One aspartate on UPF0235 protein ENQ84_09470, from Chloroflexota, meets the starting nanobody in several ways at once: through hydrogen bonds, a salt bridge and close packing.

Target sequence: MTRHNVTLRDGRRGSALFVFVTPRSKRTEIVGLREDDTLHIRLAAPPIAGKANRELIRFLAEFLAVPPSQIEIVAGASGRKKLVSILGLDPDNVQEKLTQLRASSSQHP

Starting nanobody: QVQLVETGGGLVQPGGSLRLSCTASGFSLALFSVTWYRQAPGKQRELVAVIRGILRSTNYTDSVRGRFTISRDNTKNMVYLQMNSLKPEDTAVYYCNVANTDSWGQGTQVTVSS

A model of the two together, with the target as the first chain:
């Protein structure tokens, strides 16, 4: 089956990363990084795309300290693996936050 | 849409060295894992080395460990594969790719002639 190629926005204005979501969880939290640098996030939301996506955006906005309007799911909106764009946030800043999380604990944000 | 361009291949003698380069136009590689693969005629494409975008860790297939070094320079939007102590069995077309994509460039030919 041919996979759809992902269109990415120009990184000069923001960042992008892959996210894998697990809905129906007790808490919304980062589980960790997968081998391919896909960010695994549990969502306290049902597996309904609109609700899960809103919870994902809410959580990422809080974690990255940016307005939710700067976060867009640019591919995979109806699936569990998603490409997420964070406008106005430098990739180095995103990398630092995620690296700090890894250094502290893979189990907690 | 996400395509990388490989350069730096060529013909070298056994024991020689080459540095391959991988870049993308209009797309930042900074947070993505980049993998070098190679494919010799009649063989399946095989993983050579990976550099993670977020954790910056590297890993290598056993046959190149200690001889090849993958690195990145995000200010130039480049990923490199430094290949030392080259052997005839390293002869292949080398490709770089972003994880989770099926978009492949033309690759760059490395030929190690005994």
């Amino acid at each position: 089956m041919t996979r759809h190629n992902v269109t990415l926005r120009d990184g000069r204005r923001g960042s992008a990363l892959f996210v894998f979501v697990t809905p129906r969880s007790k808490r919304t939290e980062i589980v960790g990084l997968r081998e391919d640098d896909t960010l695994h996030i549990r969502l306290a939301a049902p597996p309904i795309a609109g609700k899960a996506n809103r919870e994902l955006i809410r959580f990422l906005a809080e974690f990255l300290a940016v307005p939710p309007s700067q976060i867009e799911i640019v591919a995979g909106a109806s699936g569990r693996k998603k490409l997420v764009s964070i406008l106005g946030l430098d990739p180095d800043n995103v990398q630092e936050k995620l690296t700090q999380l890894r250094a502290s604990s893979s189990q907690h944000p | 849409q996400v395509q990388l361009v490989e350069t730096g291949g060529g013909l070298v003698q056994p024991g020689g060295s080459l540095r391959l380069s991988c870049t993308a136009s209009g797309f930042s590689l900074a947070l993505f894992s980049v993998t070098w693969y190679r494919q010799a005629p009649g063989k399946q494409r095989e993983l050579v080395a990976v550099i993670r975008g977020i954790l910056r860790s590297t890993n290598y297939t056993d046959s190149v460990r200690g001889r090849f070094t993958i690195s990145r320079d995000n200010t130039k939007n480049m990923v490199y594969l430094q290949m030392n102590s080259l052997k005839p069995e390293d002869t292949a077309v080398y490709y770089c790719n972003v994880a989770n994509t099926d978009s492949w460039g033309q690759g760059t030919q490395v030929t190690v002639s005994s």

That aspartate is the target's D37, held by binder residues S33 in CDR1 and R52, G53 and I54 in CDR2 (numbered sequentially, not by an antibody scheme). Nearby, the binder's L31 lies against a target helix, and its F32 against the target's strands. All the complexes here are models, and every binding outcome is predicted from them rather than measured.

What happens when the binder takes F27→Y and S33→M together? The result is a predicted gain, and this mutant becomes the current lead. Residue 27 moves from the target's L8 to its V74 and L83, while residue 33 trades a hydrogen bond to target D37 for contact with D36. Binder R52 loses its salt bridge to D37. Neither change can be credited alone.

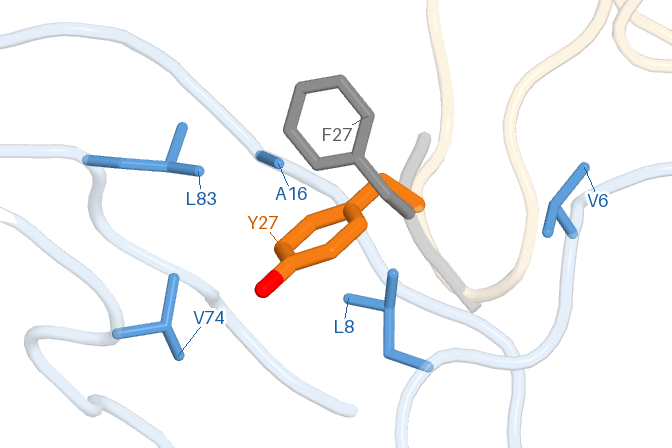
F27→Y near target V6, L8, A16, V74 and L83, with the old binder overlaid on the new pose, the old side chain gray, the new one orange and target residues blue. Throughout, dashed lines are the polar contacts of just the one model drawn; some don't hold up in repeat predictions, and the text doesn't count them.

How does L31→Q fare? It brings a large predicted loss. The leucine nestles among target L17, P91, V94 and Q95, whereas the mutant has no reliable placement. A polar amide probably suits this mostly oily patch poorly.

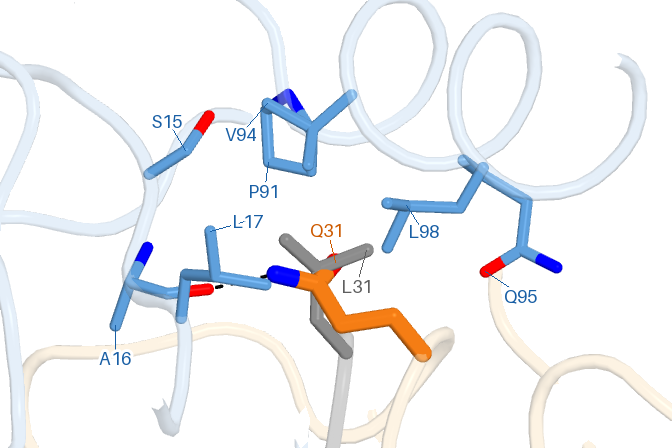
L31→Q beside target L17, P91, V94 and Q95.

What does F32→Y do? It is predicted to destabilize the complex severely. The phenylalanine touches target A16, L17, F18 and L83, and with tyrosine the binding mode becomes uncertain. These nonpolar surroundings may offer a hydroxyl neither room nor a partner.

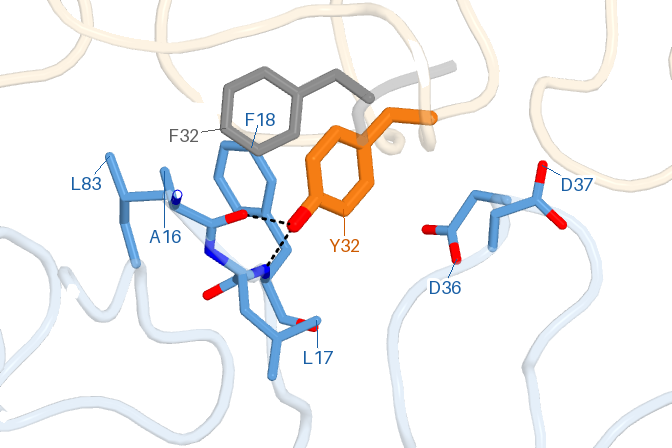
F32→Y among target A16, L17, F18 and L83.

And L55→H, in CDR2? The modelled interaction is essentially unchanged, so leucine stays. Histidine touches the same target residues, L33 and R102, and binder R52 regains its salt bridge. This position seems to tolerate some polarity.

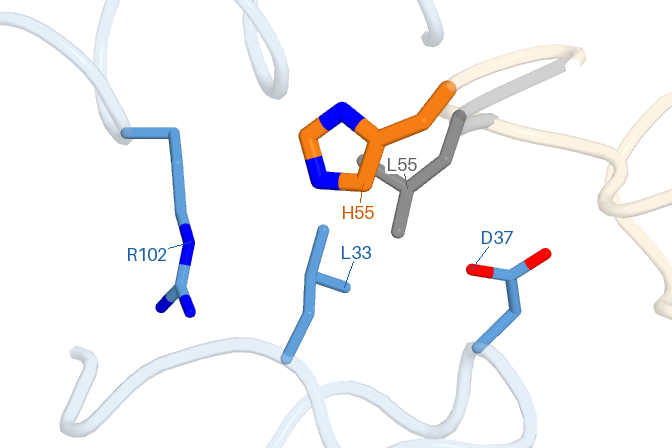
L55→H with target L33, D37 and R102.

What comes of L31→V? The modelled interaction gets far weaker, with no dependable arrangement of the pair. Valine is still hydrophobic, but being shorter and branched nearer the backbone, it may not fill leucine's place between target L17 and the helix.

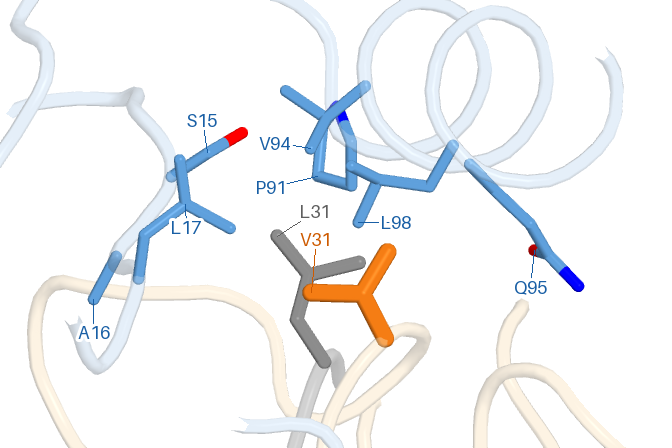
L31→V facing target L17, P91, V94 and Q95.

How about I54→R? This is computed to be highly unfavorable. Isoleucine rests against target L33, D37 and L98 while its backbone hydrogen-bonds to D37 and Q95. The mutant cannot be placed with confidence, plausibly because a long, charged side chain fits badly between the leucines.

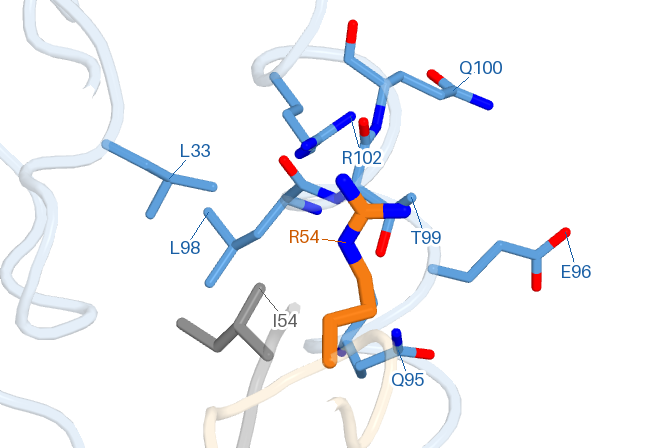
I54→R, overlaid on the earlier pose, near target L33, Q95, L98 and R102.

Where does L31→P lead? To a large predicted loss. No trustworthy model replaces leucine's contacts with target L17 and the helix. Proline has less reach and also constrains the backbone, and either could matter.

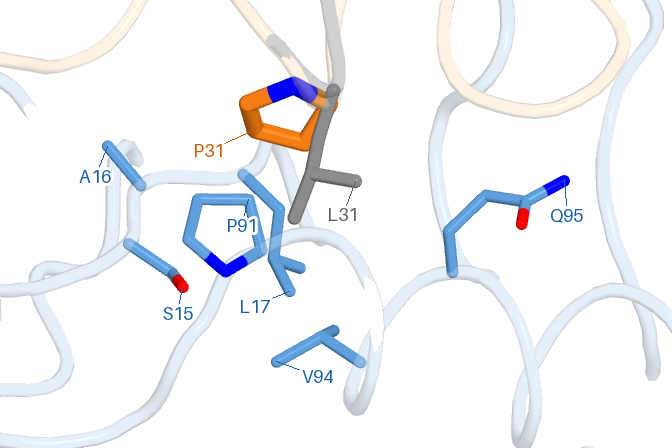
L31→P, superposed on the earlier pose, with target L17, P91, V94 and Q95.

What if L31→R comes with L55→I? The pair is predicted to destabilize the complex greatly, leaving its geometry unresolved. Putting a charge into L31's oily patch is the likelier cause, though disturbing L55's contacts with target L33 and R102 could contribute.

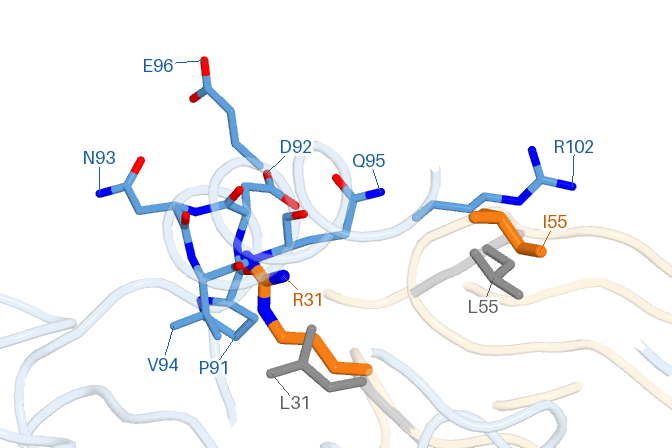
L31→R and L55→I, laid onto the earlier pose, near target P91, V94, Q95 and R102.

What is the effect of G53→F? It is computed to be very unfavorable. The glycine's backbone hydrogen-bonds to target D37, and the mutant finds no convincing fit. A bulky ring may crowd this close approach.

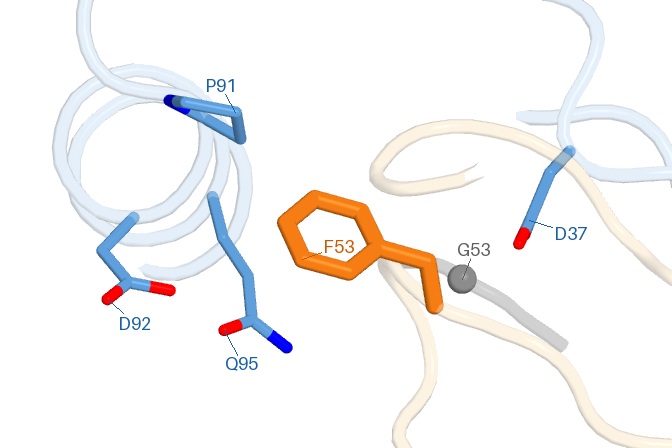
G53→F beside target D37, P91, D92 and Q95.

How does the complex respond to Y27→A? The modelled interaction gets weaker. Tyrosine leans on target V74 and L83, whereas alanine only grazes L8, and CDR3 loses some packing against target F18 and K81. Contacts gained by binder V2 and R52 apparently do not make up for the ring.

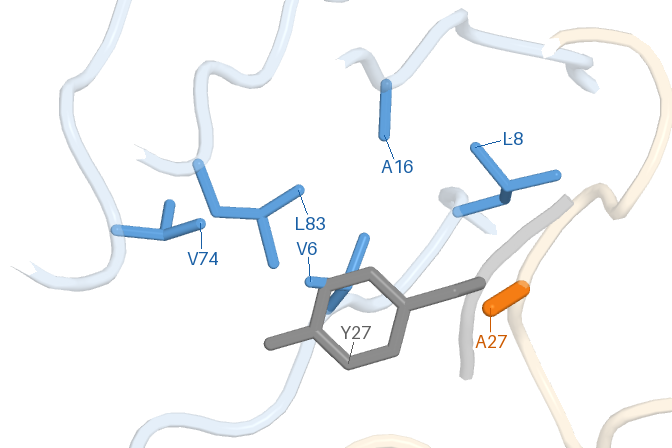
Y27→A with target L8, V74 and L83.

What about L31→V combined with N100→F? The predicted loss is large, and the binder's placement is uncertain. Phenylalanine cannot reproduce asparagine's side-chain hydrogen bonds to target D36, T38 and K81. However, L31→V was already very costly alone, so this says little about position 100.

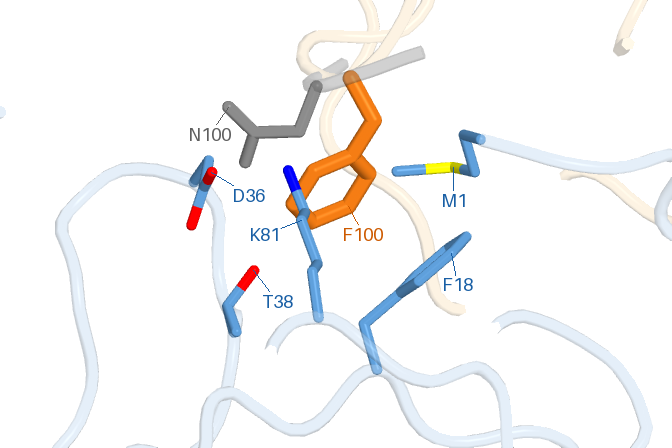
N100→F near target F18, D36, T38 and K81.

What follows from R52→S? The modelled interaction becomes much weaker, with no settled binding mode. Arginine lies along target E35 and D37 and hydrogen-bonds to the E35 backbone. Serine presumably lacks the length and charge to engage this acidic stretch.

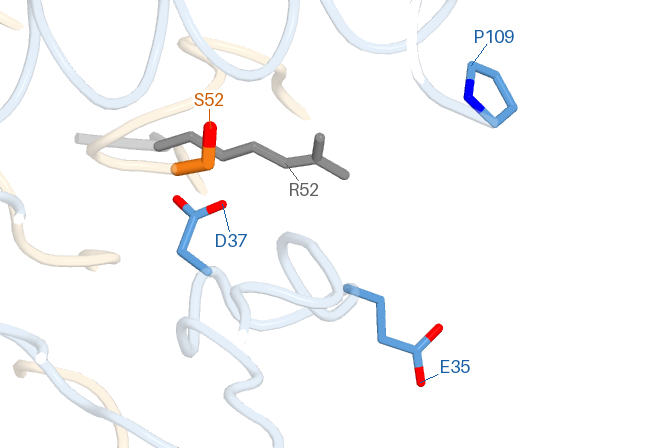
R52→S with target E35 and D37.

How do Y27→F and R52→K do together? They are computed to be unfavorable. Phenylalanine leaves target V74 and L83 and merely brushes V6 and L8. Lysine keeps the positive charge and touches target D37, but loses the contacts with E35. Either change could be responsible.

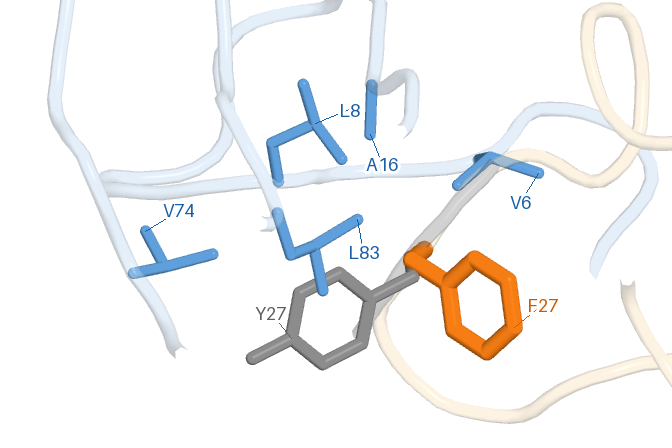
Y27→F among target V6, L8, V74 and L83.

What does A99→N do in CDR3? It gives a large predicted gain and joins the current lead. Alanine hardly reaches target F18 and D36. Asparagine sits against F18 and hydrogen-bonds to the D36 backbone, while its own backbone bonds to target K81. Binder R52 also recovers its salt bridge to D37. Together these seem to outweigh the hydrogen bonds that neighbouring N100 gives up.

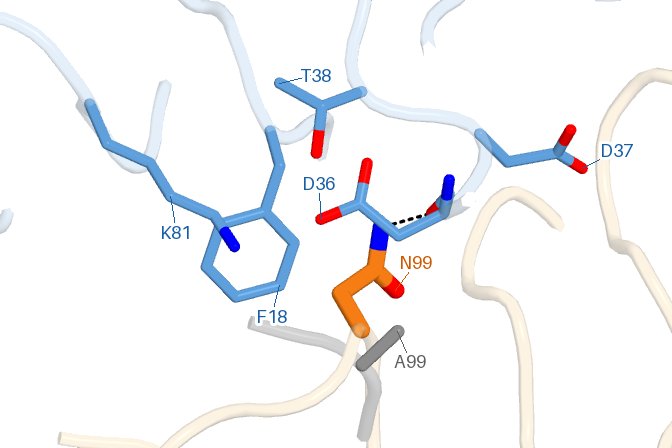
A99→N beside target F18, D36, T38 and K81.

How does L31→Y compare with this lead? It is predicted to destabilize the complex sharply. Tyrosine keeps the helix contacts, touches target S15 and hydrogen-bonds to the P91 backbone, but no longer reaches L17. Binder V98 also parts from target F18. The lost hydrophobic fit may matter, though the contacts do not fully explain so large a drop.

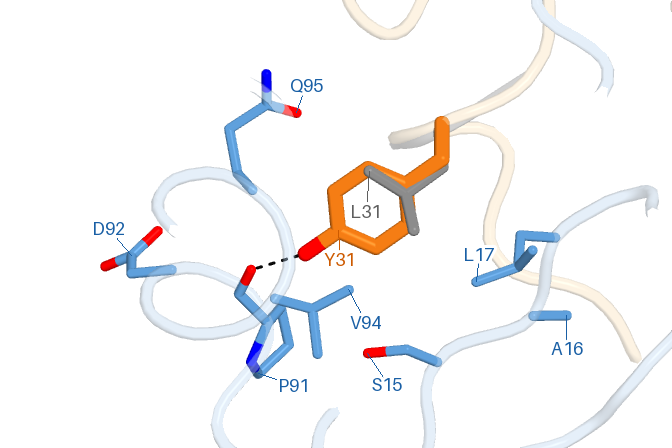
L31→Y with target S15, L17, P91, V94 and Q95.

And L31→S? It is computed to be strongly unfavorable, and no credible bound structure emerges. Small, polar serine probably leaves bare the surface that leucine covers on target L17, P91 and V94.

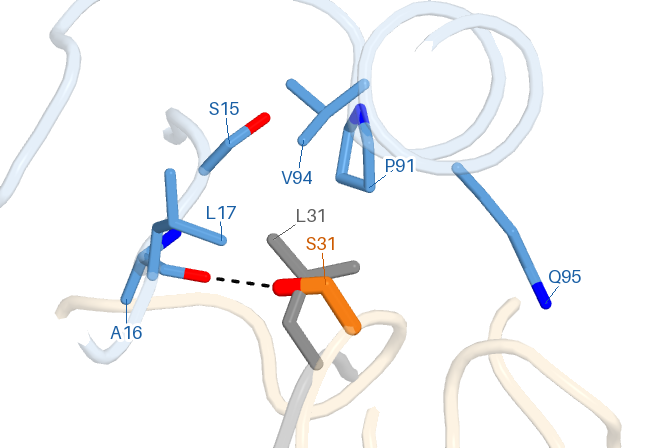
L31→S facing target L17, P91, V94 and Q95.

What happens with G53→K? There is a predicted loss. Lysine keeps the backbone bond to target D37 and adds contact with Q95, but binder R52 and R56 lose their salt bridges, and L31 slips off target L17. A side chain here seems to unsettle its neighbours, despite some new contacts elsewhere.

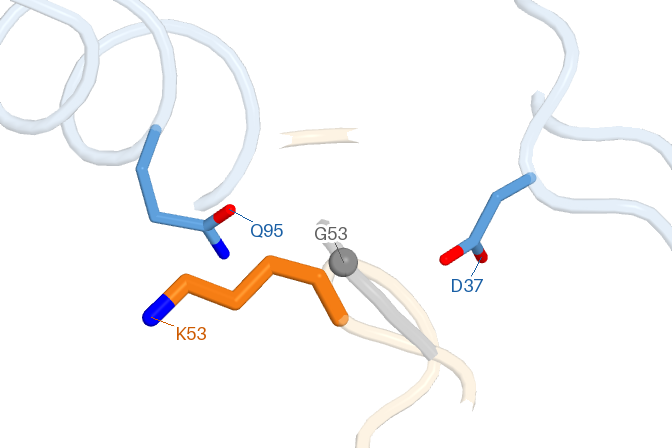
G53→K near target D37 and Q95.

What do M33→Y and R56→N bring? The modelled interaction weakens. Tyrosine retains methionine's contact with target D36 but not D37. Asparagine gives up arginine's salt bridge to target D92 and scarcely reaches Q95. That lost charge pair is a plausible cause, but the two changes are not separated.

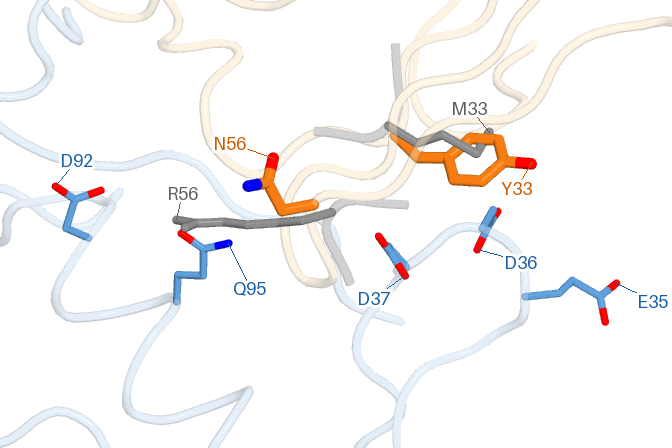
M33→Y and R56→N with target D36, D37, D92 and Q95.

How does L55→R turn out? It is predicted to stabilize the complex, and the change is kept. Arginine still touches target L33, adds hydrogen bonds to the L33 and R34 backbones, and takes over the D37 salt bridge from binder R52. Its own backbone bonds to D37 too. These links, which histidine did not make, appear to outweigh sitting near the target's positively charged R102.

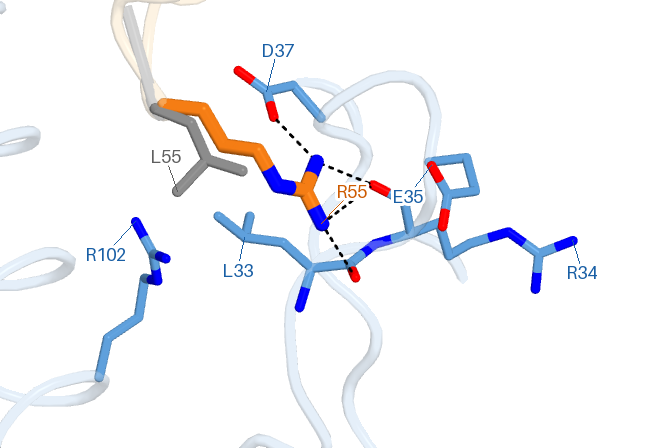
L55→R among target L33, R34, D37 and R102.

That mutant is the best design overall. It carries F27→Y, S33→M, L55→R and A99→N, and shows a large predicted gain over the start, with a confidently modelled interface.

Final nanobody: QVQLVETGGGLVQPGGSLRLSCTASGYSLALFMVTWYRQAPGKQRELVAVIRGIRRSTNYTDSVRGRFTISRDNTKNMVYLQMNSLKPEDTAVYYCNVNNTDSWGQGTQVTVSS

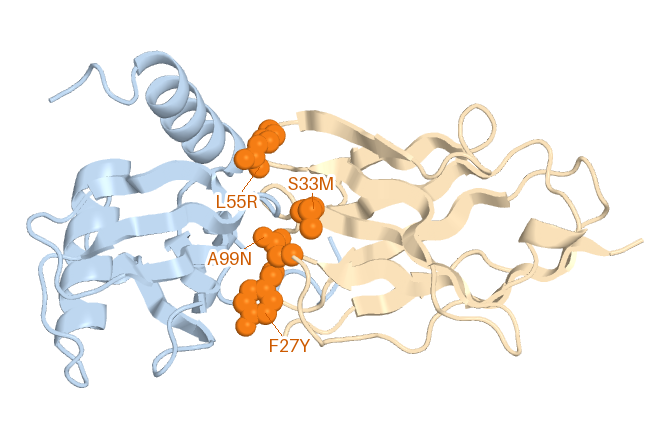
The whole final complex, with the target pale blue, the binder pale orange and side chains that differ from the start as orange spheres.

So what does this target want from a binder? The predictions favor a closely fitted hydrophobic core: leucine at binder position 31 between target L17 and the helix, phenylalanine at 32 on the strands, and isoleucine at 54 against target L33 and L98. Tyrosine at 27 extends that coverage to target V74 and L83.

Around the core, they favor long, positive side chains facing the target's acids, with arginines at 52 and 55 along the stretch from L33 to D37, and probably at 56 opposite D92. In CDR3, asparagine at 99 supplies both contact with target F18 and hydrogen bonds.

The models argue against resizing residue 31 or making it polar, adding a hydroxyl at 32, placing arginine at 54, trimming 27 or 52 to a small side chain, and replacing glycine 53 with anything bulky.